# Design review: a minibinder against Clostridioides FMN-binding protein

The target was the FMN-binding protein from Clostridioides.

Target sequence: MVVKDIDINNVKNGIYTGSADNNLVKATVSVEVNNGKIQNINILKHDHLLGKPAEKITTSIIKQQSLDVDAITSATYSSNTIRKAVENALRKGE

Starting binder sequence: SPEERKARIRAELGDAAISLGFWMIKNGVLKEAKKLAKEIVRLADEGEPEEAYENLLNKTRREVYGKTGSDPEAEAKFQRVRELARLYVAQ

Modelled complex:
Amino acid sequence: MVVKDIDINNVKNGIYTGSADNNLVKATVSVEVNNGKIQNINILKHDHLLGKPAEKITTSIIKQQSLDVDAITSATYSSNTIRKAVENALRKGE
Amino acid sequence: SPEERKARIRAELGDAAISLGFWMIKNGVLKEAKKLAKEIVRLADEGEPEEAYENLLNKTRREVYGKTGSDPEAEAKFQRVRELARLYVAQ
């Protein structure tokens, strides 16, 4: 599961839903974009394999305004699944 | 903090189980991988002792190796899950 960064300035204002599923971990998120910035990320569904700490990666994405953030230590698969779900949401507004 | 250490070890157990699960999926035992994932979560949520993890892993290994044959990479991954389960239970 490869996550590619997105220029947030190219994403139209809106709220977008995105999902990712690697057979063992699933995440669905809602991403709010306003004026070229990610304003909020809500986790709508996270079927994690003990990877609840990875949910904190949404804070890192918002602080850095980028998908190119370090995975939460000890929760790499869940971190990357959430990152991919956010990417999929953002691409809907490109 | 002790709460943070426990959460980290729990998450490490999850990552190890996923790593083993991906080996299993790559080797054609998808249903067994999903079953293992669900059972690991249940054992952790219910506070089950080390023996419960040992029984699960031994049963899973028998079922998997019965289909794939034994494999050194898989064996190392089974051992890693066993070690992390022991550490988690000890918290």
């Amino acid at each position: 599961m490869v996550v590619k960064d997105i220029d947030i300035n190219n994403v139209k204002n809106g709220i977008y839903t995105g999902s990712a599923d690697n057979n063992l971990v699933k995440a669905t998120v809602s991403v709010e974009v306003n004026n070229g910035k990610i304003q909020n990320i809500n986790i709508l569904k996270h079927d994690h394999l003990l990877g609840k700490p990875a949910e904190k990666i949404t804070t890192s994405i918002i602080k850095q305004q980028s998908l190119d953030v370090d995975a939460i230590t000890s929760a790499t698969y869940s971190s990357n699944t959430i990152r991919k779900a956010v990417e999929n949401a953002l691409r809907k507004g490109e | 903090s002790p709460e943070e250490r426990k959460a980290r070890i729990r998450a490490e157990l999850g990552d190890a189980a996923i790593s083993l699960g991906f080996w299993m999926i790559k080797n054609g035992v998808l249903k067994e991988a999903k079953k293992l994932a669900k059972e690991i979560v249940r054992l952790a949520d219910e506070g089950e002792p080390e023996e419960a993890y040992e029984n699960l892993l031994n049963k899973t290994r028998r079922e998997v190796y019965g289909k794939t044959g034994s494999d050194p990479e898989a064996e190392a991954k089974f051992q890693r899950v066993r070690e992390l389960a022991r550490l988690y239970v000890a918290q």

All structures and binding outcomes described here were computed, and none was measured.

## Round 1: F22M

F22, in the binder's first helix, lay against target N22, L24 and Y77. For the F22M variant, predicted affinity rose relative to the starting design, and it became the reference.

M22 kept target N22 and L24 but left Y77, and binder I18 lost L24. Binder S19 now met Y77, and binder D15 gained hydrogen bonds to target T76 and the Y77 backbone. The flexible methionine may have let this polar region settle better.

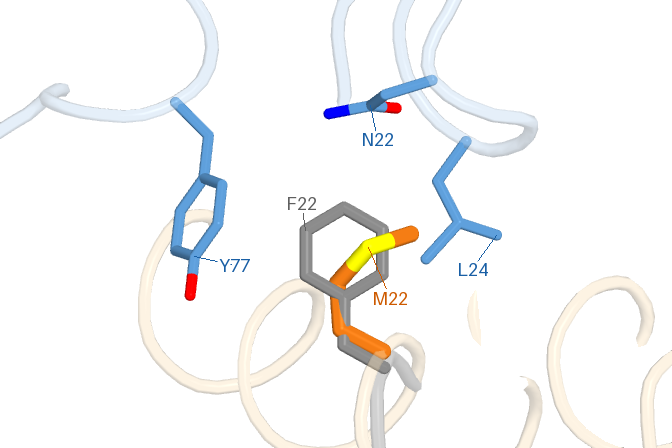
F22M beside target N22, L24 and Y77, with the old side chain gray, the new one orange and target residues blue. Each close-up shows one of several predicted models, with close polar atoms joined by dashes; some don't hold up in repeat predictions, and the text doesn't count them.

## Round 2: A11H

Binder A11, in helix 1, lightly brushed target L50, P53 and S74. Our calculations indicated that A11H strongly disfavored complex formation.

H11 rested against target P53 and S74, but binder E12 lost its packing with S74, and D15 lost packing and a hydrogen bond with target T76. The ring probably displaced its neighbors.

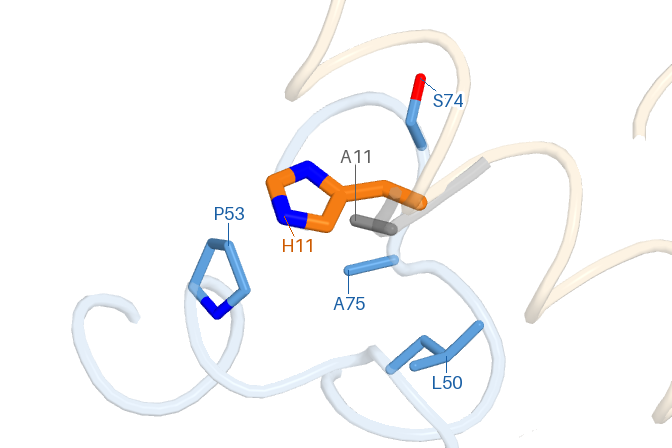
A11H with target L50, P53, S74 and A75.

## Round 3: D15Q

Binder D15, in helix 1, contacted target A75, T76 and Y77, hydrogen bonding to the T76 side chain and the backbone of T76 and Y77. With D15Q, predicted affinity diminished versus the reference.

Q15 kept the packing but bonded only to the T76 backbone. In this setting, the longer, neutral amide apparently matched these groups less well than a carboxylate.

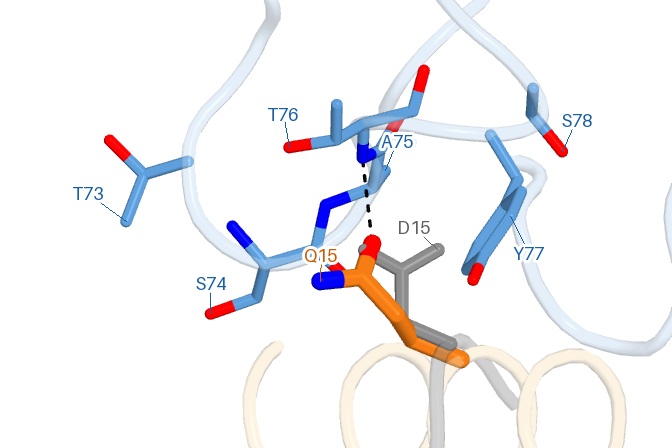
D15Q with the target segment from T73 to S78.

## Round 4: R8Y, G14W and A37N

In binder helix 1, R8 grazed target S74, and G14 grazed L49 and L50. A37, in helix 2, sat against target L49. Modelled binding was greatly diminished by the three changes.

Y8 stayed peripheral, and W14 and N37 contacted L49. Binder R10 and L13 lost target L50, and D15 lost a bond to T76. Tryptophan may have wedged the surfaces apart, although its effect was not isolated.

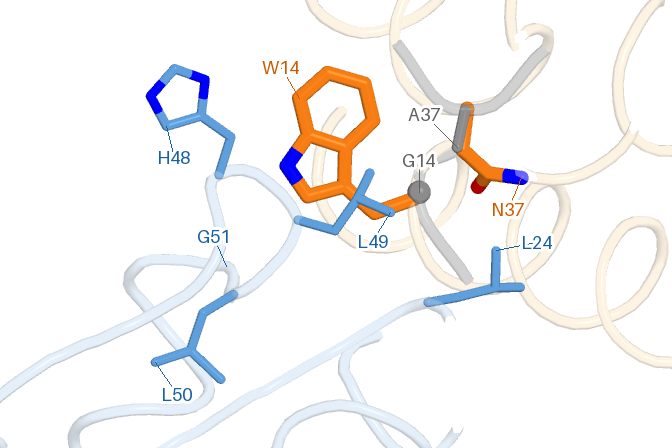
G14W and A37N with target L24, H48, L49, L50 and G51.

## Round 5: A44M

Binder A44, in helix 2, contacted target L50. When A44M was introduced, the complex was predicted to be weaker.

M44 found no lasting partner. Binder V41 gained target H48, but R10 and L13 lost L50, and D15 lost a bond to target T76. The fit around L50 seemed to need a small residue here.

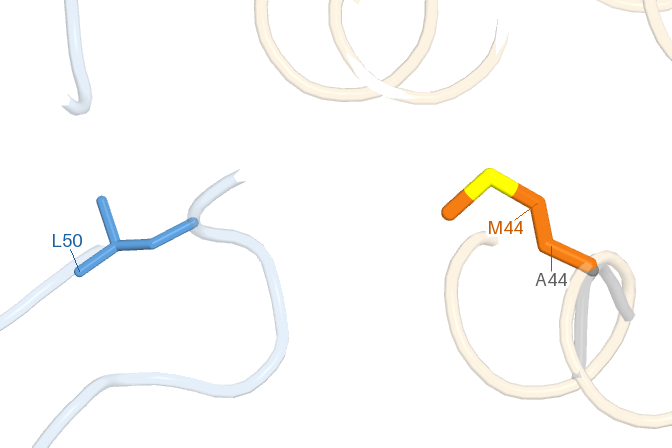
A44M beside target L50.

## Round 6: G14V, V41P and A44L

Binder G14 skimmed target L49 and L50, while in helix 2, V41 lay against both and A44 against L50. When these changes entered the reference, predicted binding declined sharply.

The binder could not be placed reliably, leaving no contacts to interpret. Proline could have distorted the helix, and the larger side chains could have crowded the leucines.

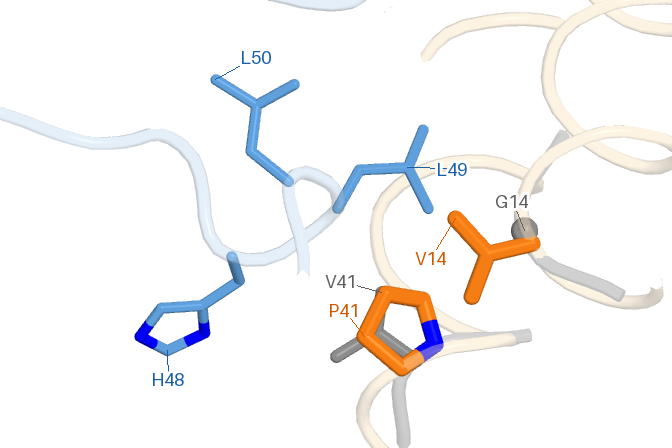
V41P and G14V with target H48, L49 and L50.

## Round 7: R8L, M22V and A44Y

Binder R8 only just reached target S74, M22 contacted target N22 and L24, and A44 met L50. For this variant, predicted affinity fell far below that of the reference.

No dependable arrangement of the complex emerged. Crowding by Y44 would agree with round 5, but the other changes may also have contributed.

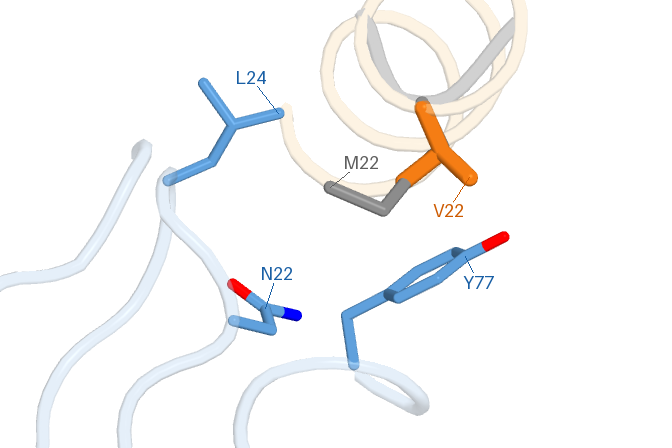
M22V with target N22, L24 and Y77.

## Round 8: A7V, D15E and I40F

Binder A7, in helix 1, grazed target P53, D15 bonded to T76 and Y77, and I40, in helix 2, leaned on target L49. Our calculations indicated that the combination was roughly neutral toward complex formation, and it was not carried forward.

E15 preserved the aspartate's hydrogen bonds and added contact with target S74. V7 and F40 made only glancing contact, and binder S19 lost target Y77. Keeping a carboxylate plausibly helped preserve the fit.

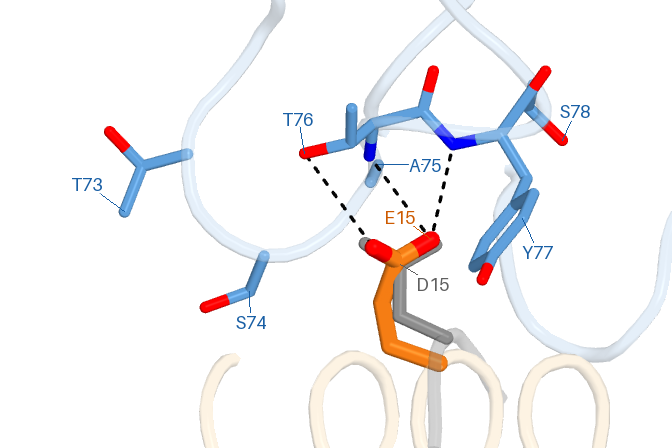
D15E with target residues T73 through S78.

## Round 9: R8H, K34D and A37S

Binder R8 brushed target S74. In helix 2, K34 brushed target N23 and L24, and A37 contacted L49. Predicted affinity was greatly diminished versus the reference.

H8 and S37 kept their predecessors' contacts, while D34 had no stable partner. These small differences did not explain the loss. Charge reversal at 34 or a hydroxyl beside the target leucine might have been responsible.

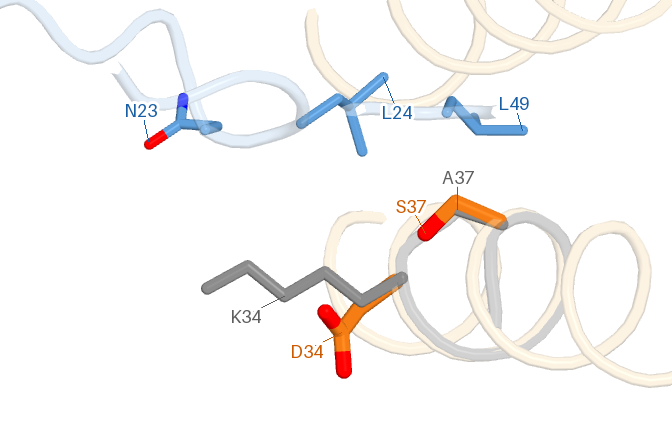
A37S and K34D with target N23, L24 and L49.

## Round 10: D15L, I18Y and K34M

Binder D15 bonded to target T76 and Y77, its helix 1 neighbor I18 contacted target V25, L49 and Y77, and K34 skimmed N23 and L24. Computed binding was severely reduced by these changes.

The model gave no trustworthy placement. Leucine could not supply the aspartate's hydrogen bonds, and tyrosine may have been too bulky, but their effects were not separated.

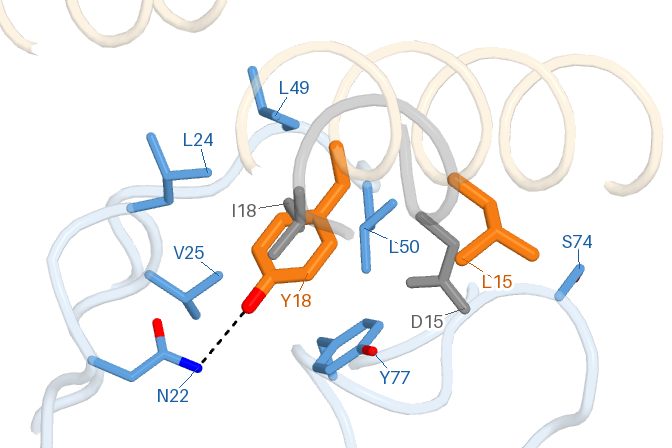
I18Y and D15L with target residues including V25, L49, S74 and Y77.

## Round 11: G21L

Binder G21, in helix 1, made marginal contact with target L24. With G21L introduced, the predicted complex was weaker.

L21 settled against L24, and binder M22 reached target Y77. However, binder D15 lost its bond to the Y77 backbone, A17 lost target L49, and I18 lost target V25. Added bulk probably shifted the helix at the expense of existing contacts.

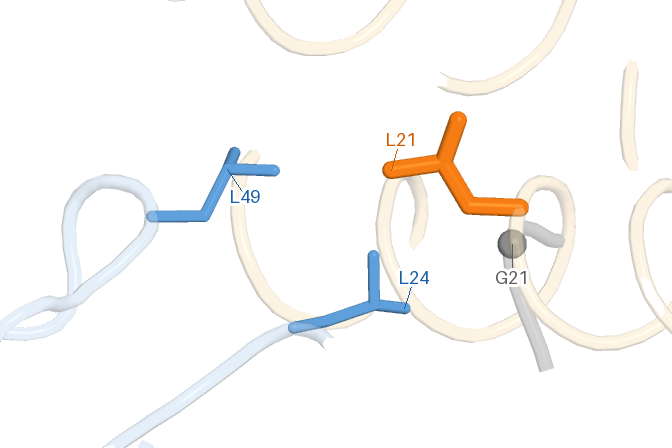
G21L with target L24 and L49.

## Round 12: D15M

Binder D15 hydrogen bonded to T76 and Y77, where a target loop entered a helix. When D15M was introduced into the reference, predicted binding declined steeply.

The binder's position became uncertain. Methionine resembles glutamine in length but fared worse, suggesting that this site needed a polar group able to accept hydrogen bonds.

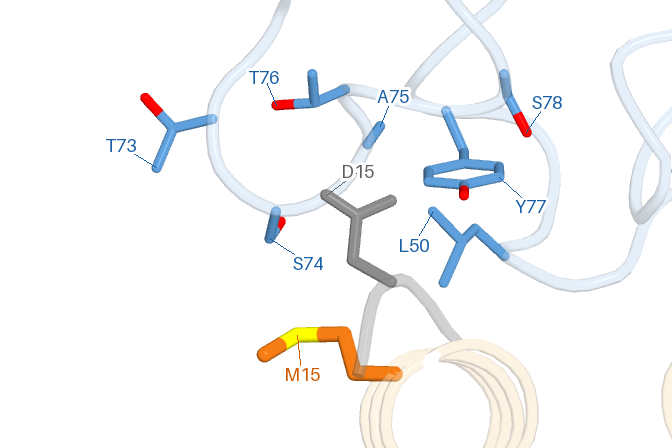
D15M with target L50 and T73 through S78.

## Round 13: I40Q

Binder I40 rested against target L49. For the I40Q variant, expected affinity fell sharply.

Q40 made no persistent target contact, and binder E12 lost its packing with target S74. Phenylalanine had been tolerated within the round 8 combination despite little contact, so nonpolar character may have mattered more than close packing.

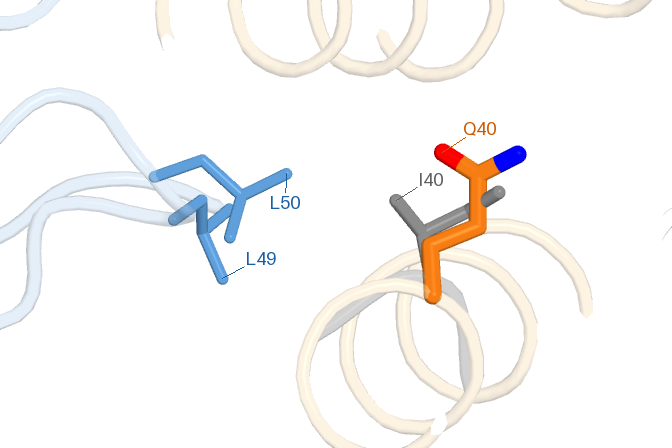
I40Q with target L49 and L50.

## Round 14: R10L

Binder R10, in helix 1, lay against target L50. Our calculations indicated that R10L disfavored complex formation.

L10 still contacted L50, but binder A17 lost target L49. A branched side chain may have fitted less well than arginine's long stem, or the charge may have been useful.

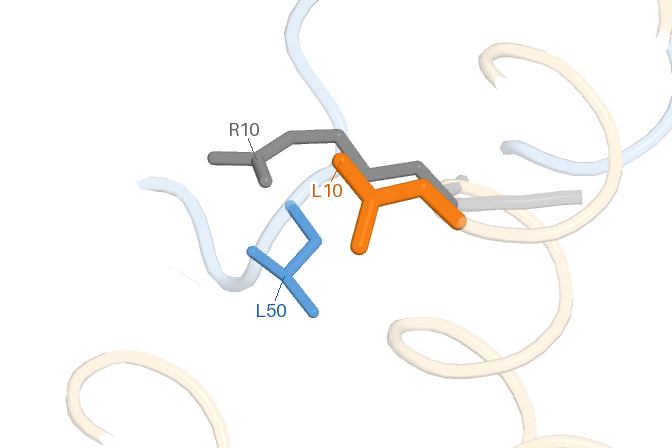
R10L beside target L50.

## Round 15: R10M

This change replaced the same binder arginine, next to target L50, with an unbranched nonpolar residue. Predicted affinity diminished versus the reference.

M10 kept L50, and the contacts offered no explanation. Together with R10L, this suggested that arginine's charge or reach contributed something beyond hydrophobic packing.

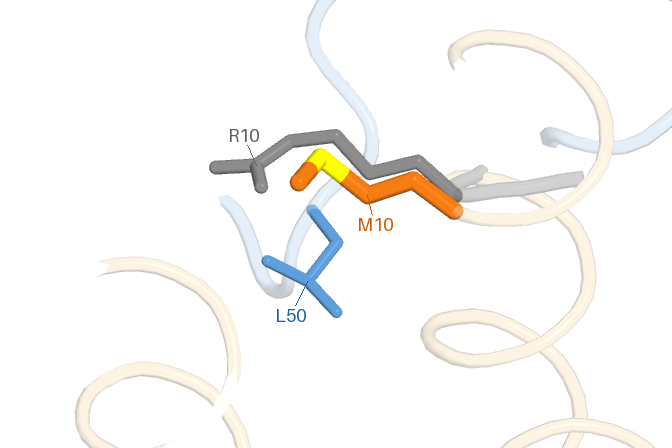
R10M beside target L50.

## Round 16: E12A

Binder E12, in helix 1, lay against target S74 and shared a backbone-to-backbone hydrogen bond with it. Modelled binding was essentially unaffected by E12A, and the reference kept E12.

A12 lost the packing but retained the bond. The glutamate side chain seemed dispensable, as expected for an interaction made through the main chain.

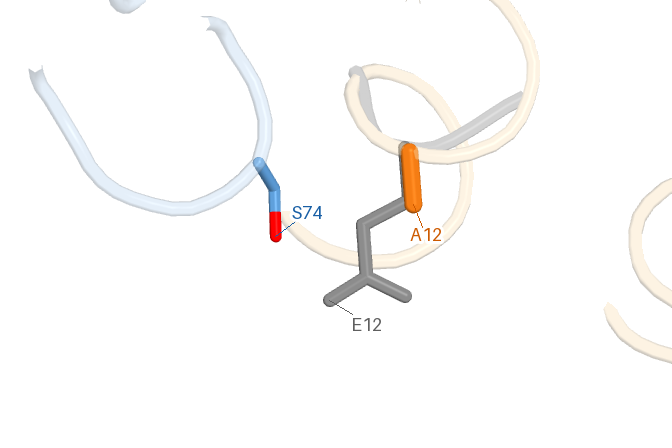
E12A beside target S74.

## Round 17: I18L

Binder I18 contacted target V25, L49 and Y77. When I18L was introduced, the complex was predicted to be about as tight as before, and the change was not kept.

L18 held those partners and added target L24, while binder M22 gained Y77. The site apparently accepted either shape, with no clear benefit from the extra contacts.

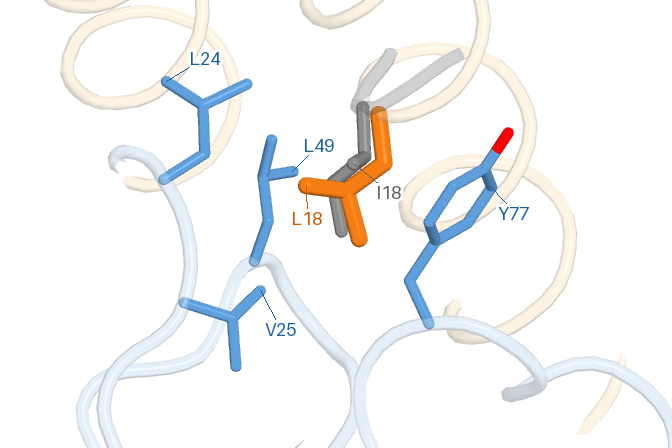
I18L with target L24, V25, L49 and Y77.

## Round 18: D15Q, I18A and S19D

Along binder helix 1, D15 bonded to target T76 and Y77, I18 contacted target V25, L49 and Y77, and S19 rested against Y77. When all three changes were introduced, predicted binding improved, and this design became the reference.

Q15 contacted target S74 and Y77 and bonded to the T76 side chain and the A75 and T76 backbone. A18 retained only Y77, and D19 added a hydrogen bond to it. Binder M22 exchanged target N22 for Y77, and E12 lost its packing with S74.

Because D15Q alone had been unfavorable, its partners evidently mattered. Alanine may have made room for glutamine to reposition while aspartate secured Y77, but neither was tested separately.

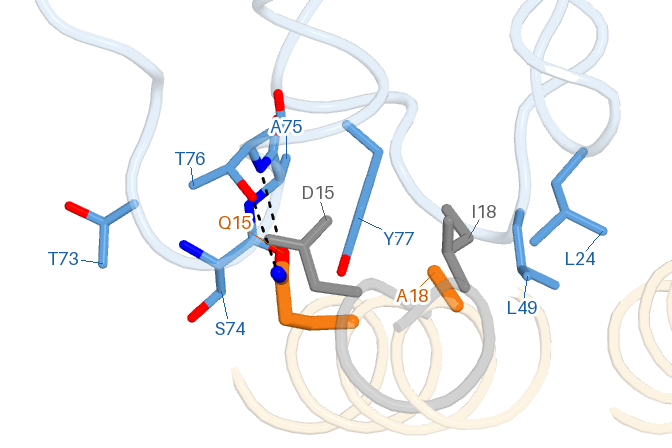
D15Q and I18A with target L24, L49 and T73 through Y77.

## Round 19: A11V

Binder A11 made only light contact with target L50, P53 and S74. For the A11V variant, predicted affinity rose relative to the new reference, and the change was kept.

V11 nestled against target P53, S74 and A75, although binder Q15 lost its bond to the A75 backbone. Compact, nonpolar valine probably filled the space with less disruption than histidine had caused in the earlier reference.

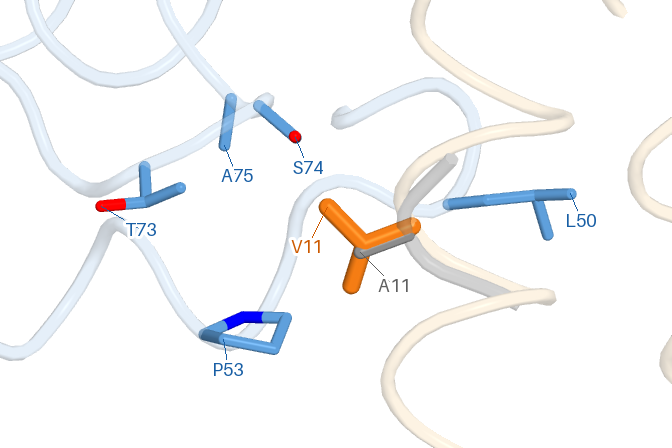
A11V with target L50, P53, T73, S74 and A75.

## The resulting design

The best design carried A11V, D15Q, I18A, S19D and F22M, all in helix 1. It was predicted to bind far better than the starting design, and its interface was modelled with confidence.

Final binder sequence: SPEERKARIRVELGQAAADLGMWMIKNGVLKEAKKLAKEIVRLADEGEPEEAYENLLNKTRREVYGKTGSDPEAEAKFQRVRELARLYVAQ

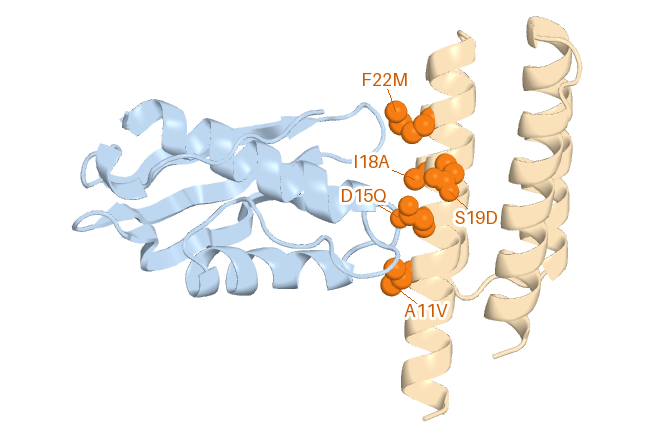
The final complex, with the target pale blue, the binder pale orange and side chains that differ from the start as orange spheres.

## What the predictions favored

The predictions favored a close, largely nonpolar fit around target L49 and L50. Binder A17, A37, I40 and V41 covered L49, while R10, L13, V41 and A44 surrounded L50. Position 40 did better with isoleucine than glutamine, 44 with alanine than methionine, and 10 with arginine than leucine or methionine.

Along target S74 to Y77, they favored hydrogen-bonding side chains: a carboxylate at binder position 15, or glutamine when accompanied by A18 and D19. On either side, moderate nonpolar residues did best, with binder V11 against target P53, S74 and A75, and binder M22 against L24 and Y77. Binder I25, L30 and K34 completed the interface at target N23 and L24, while position 12 tolerated alanine.

The predictions argued against a nonpolar residue at binder position 15, histidine at 11, and added bulk at 21 or 44. Larger residues at 14, polar residues at 37 and proline at 41 also appeared unfavorable, though only in combinations. Overall, the models favored side chains that fitted without dislodging their neighbors from target L49, L50, T76 and Y77.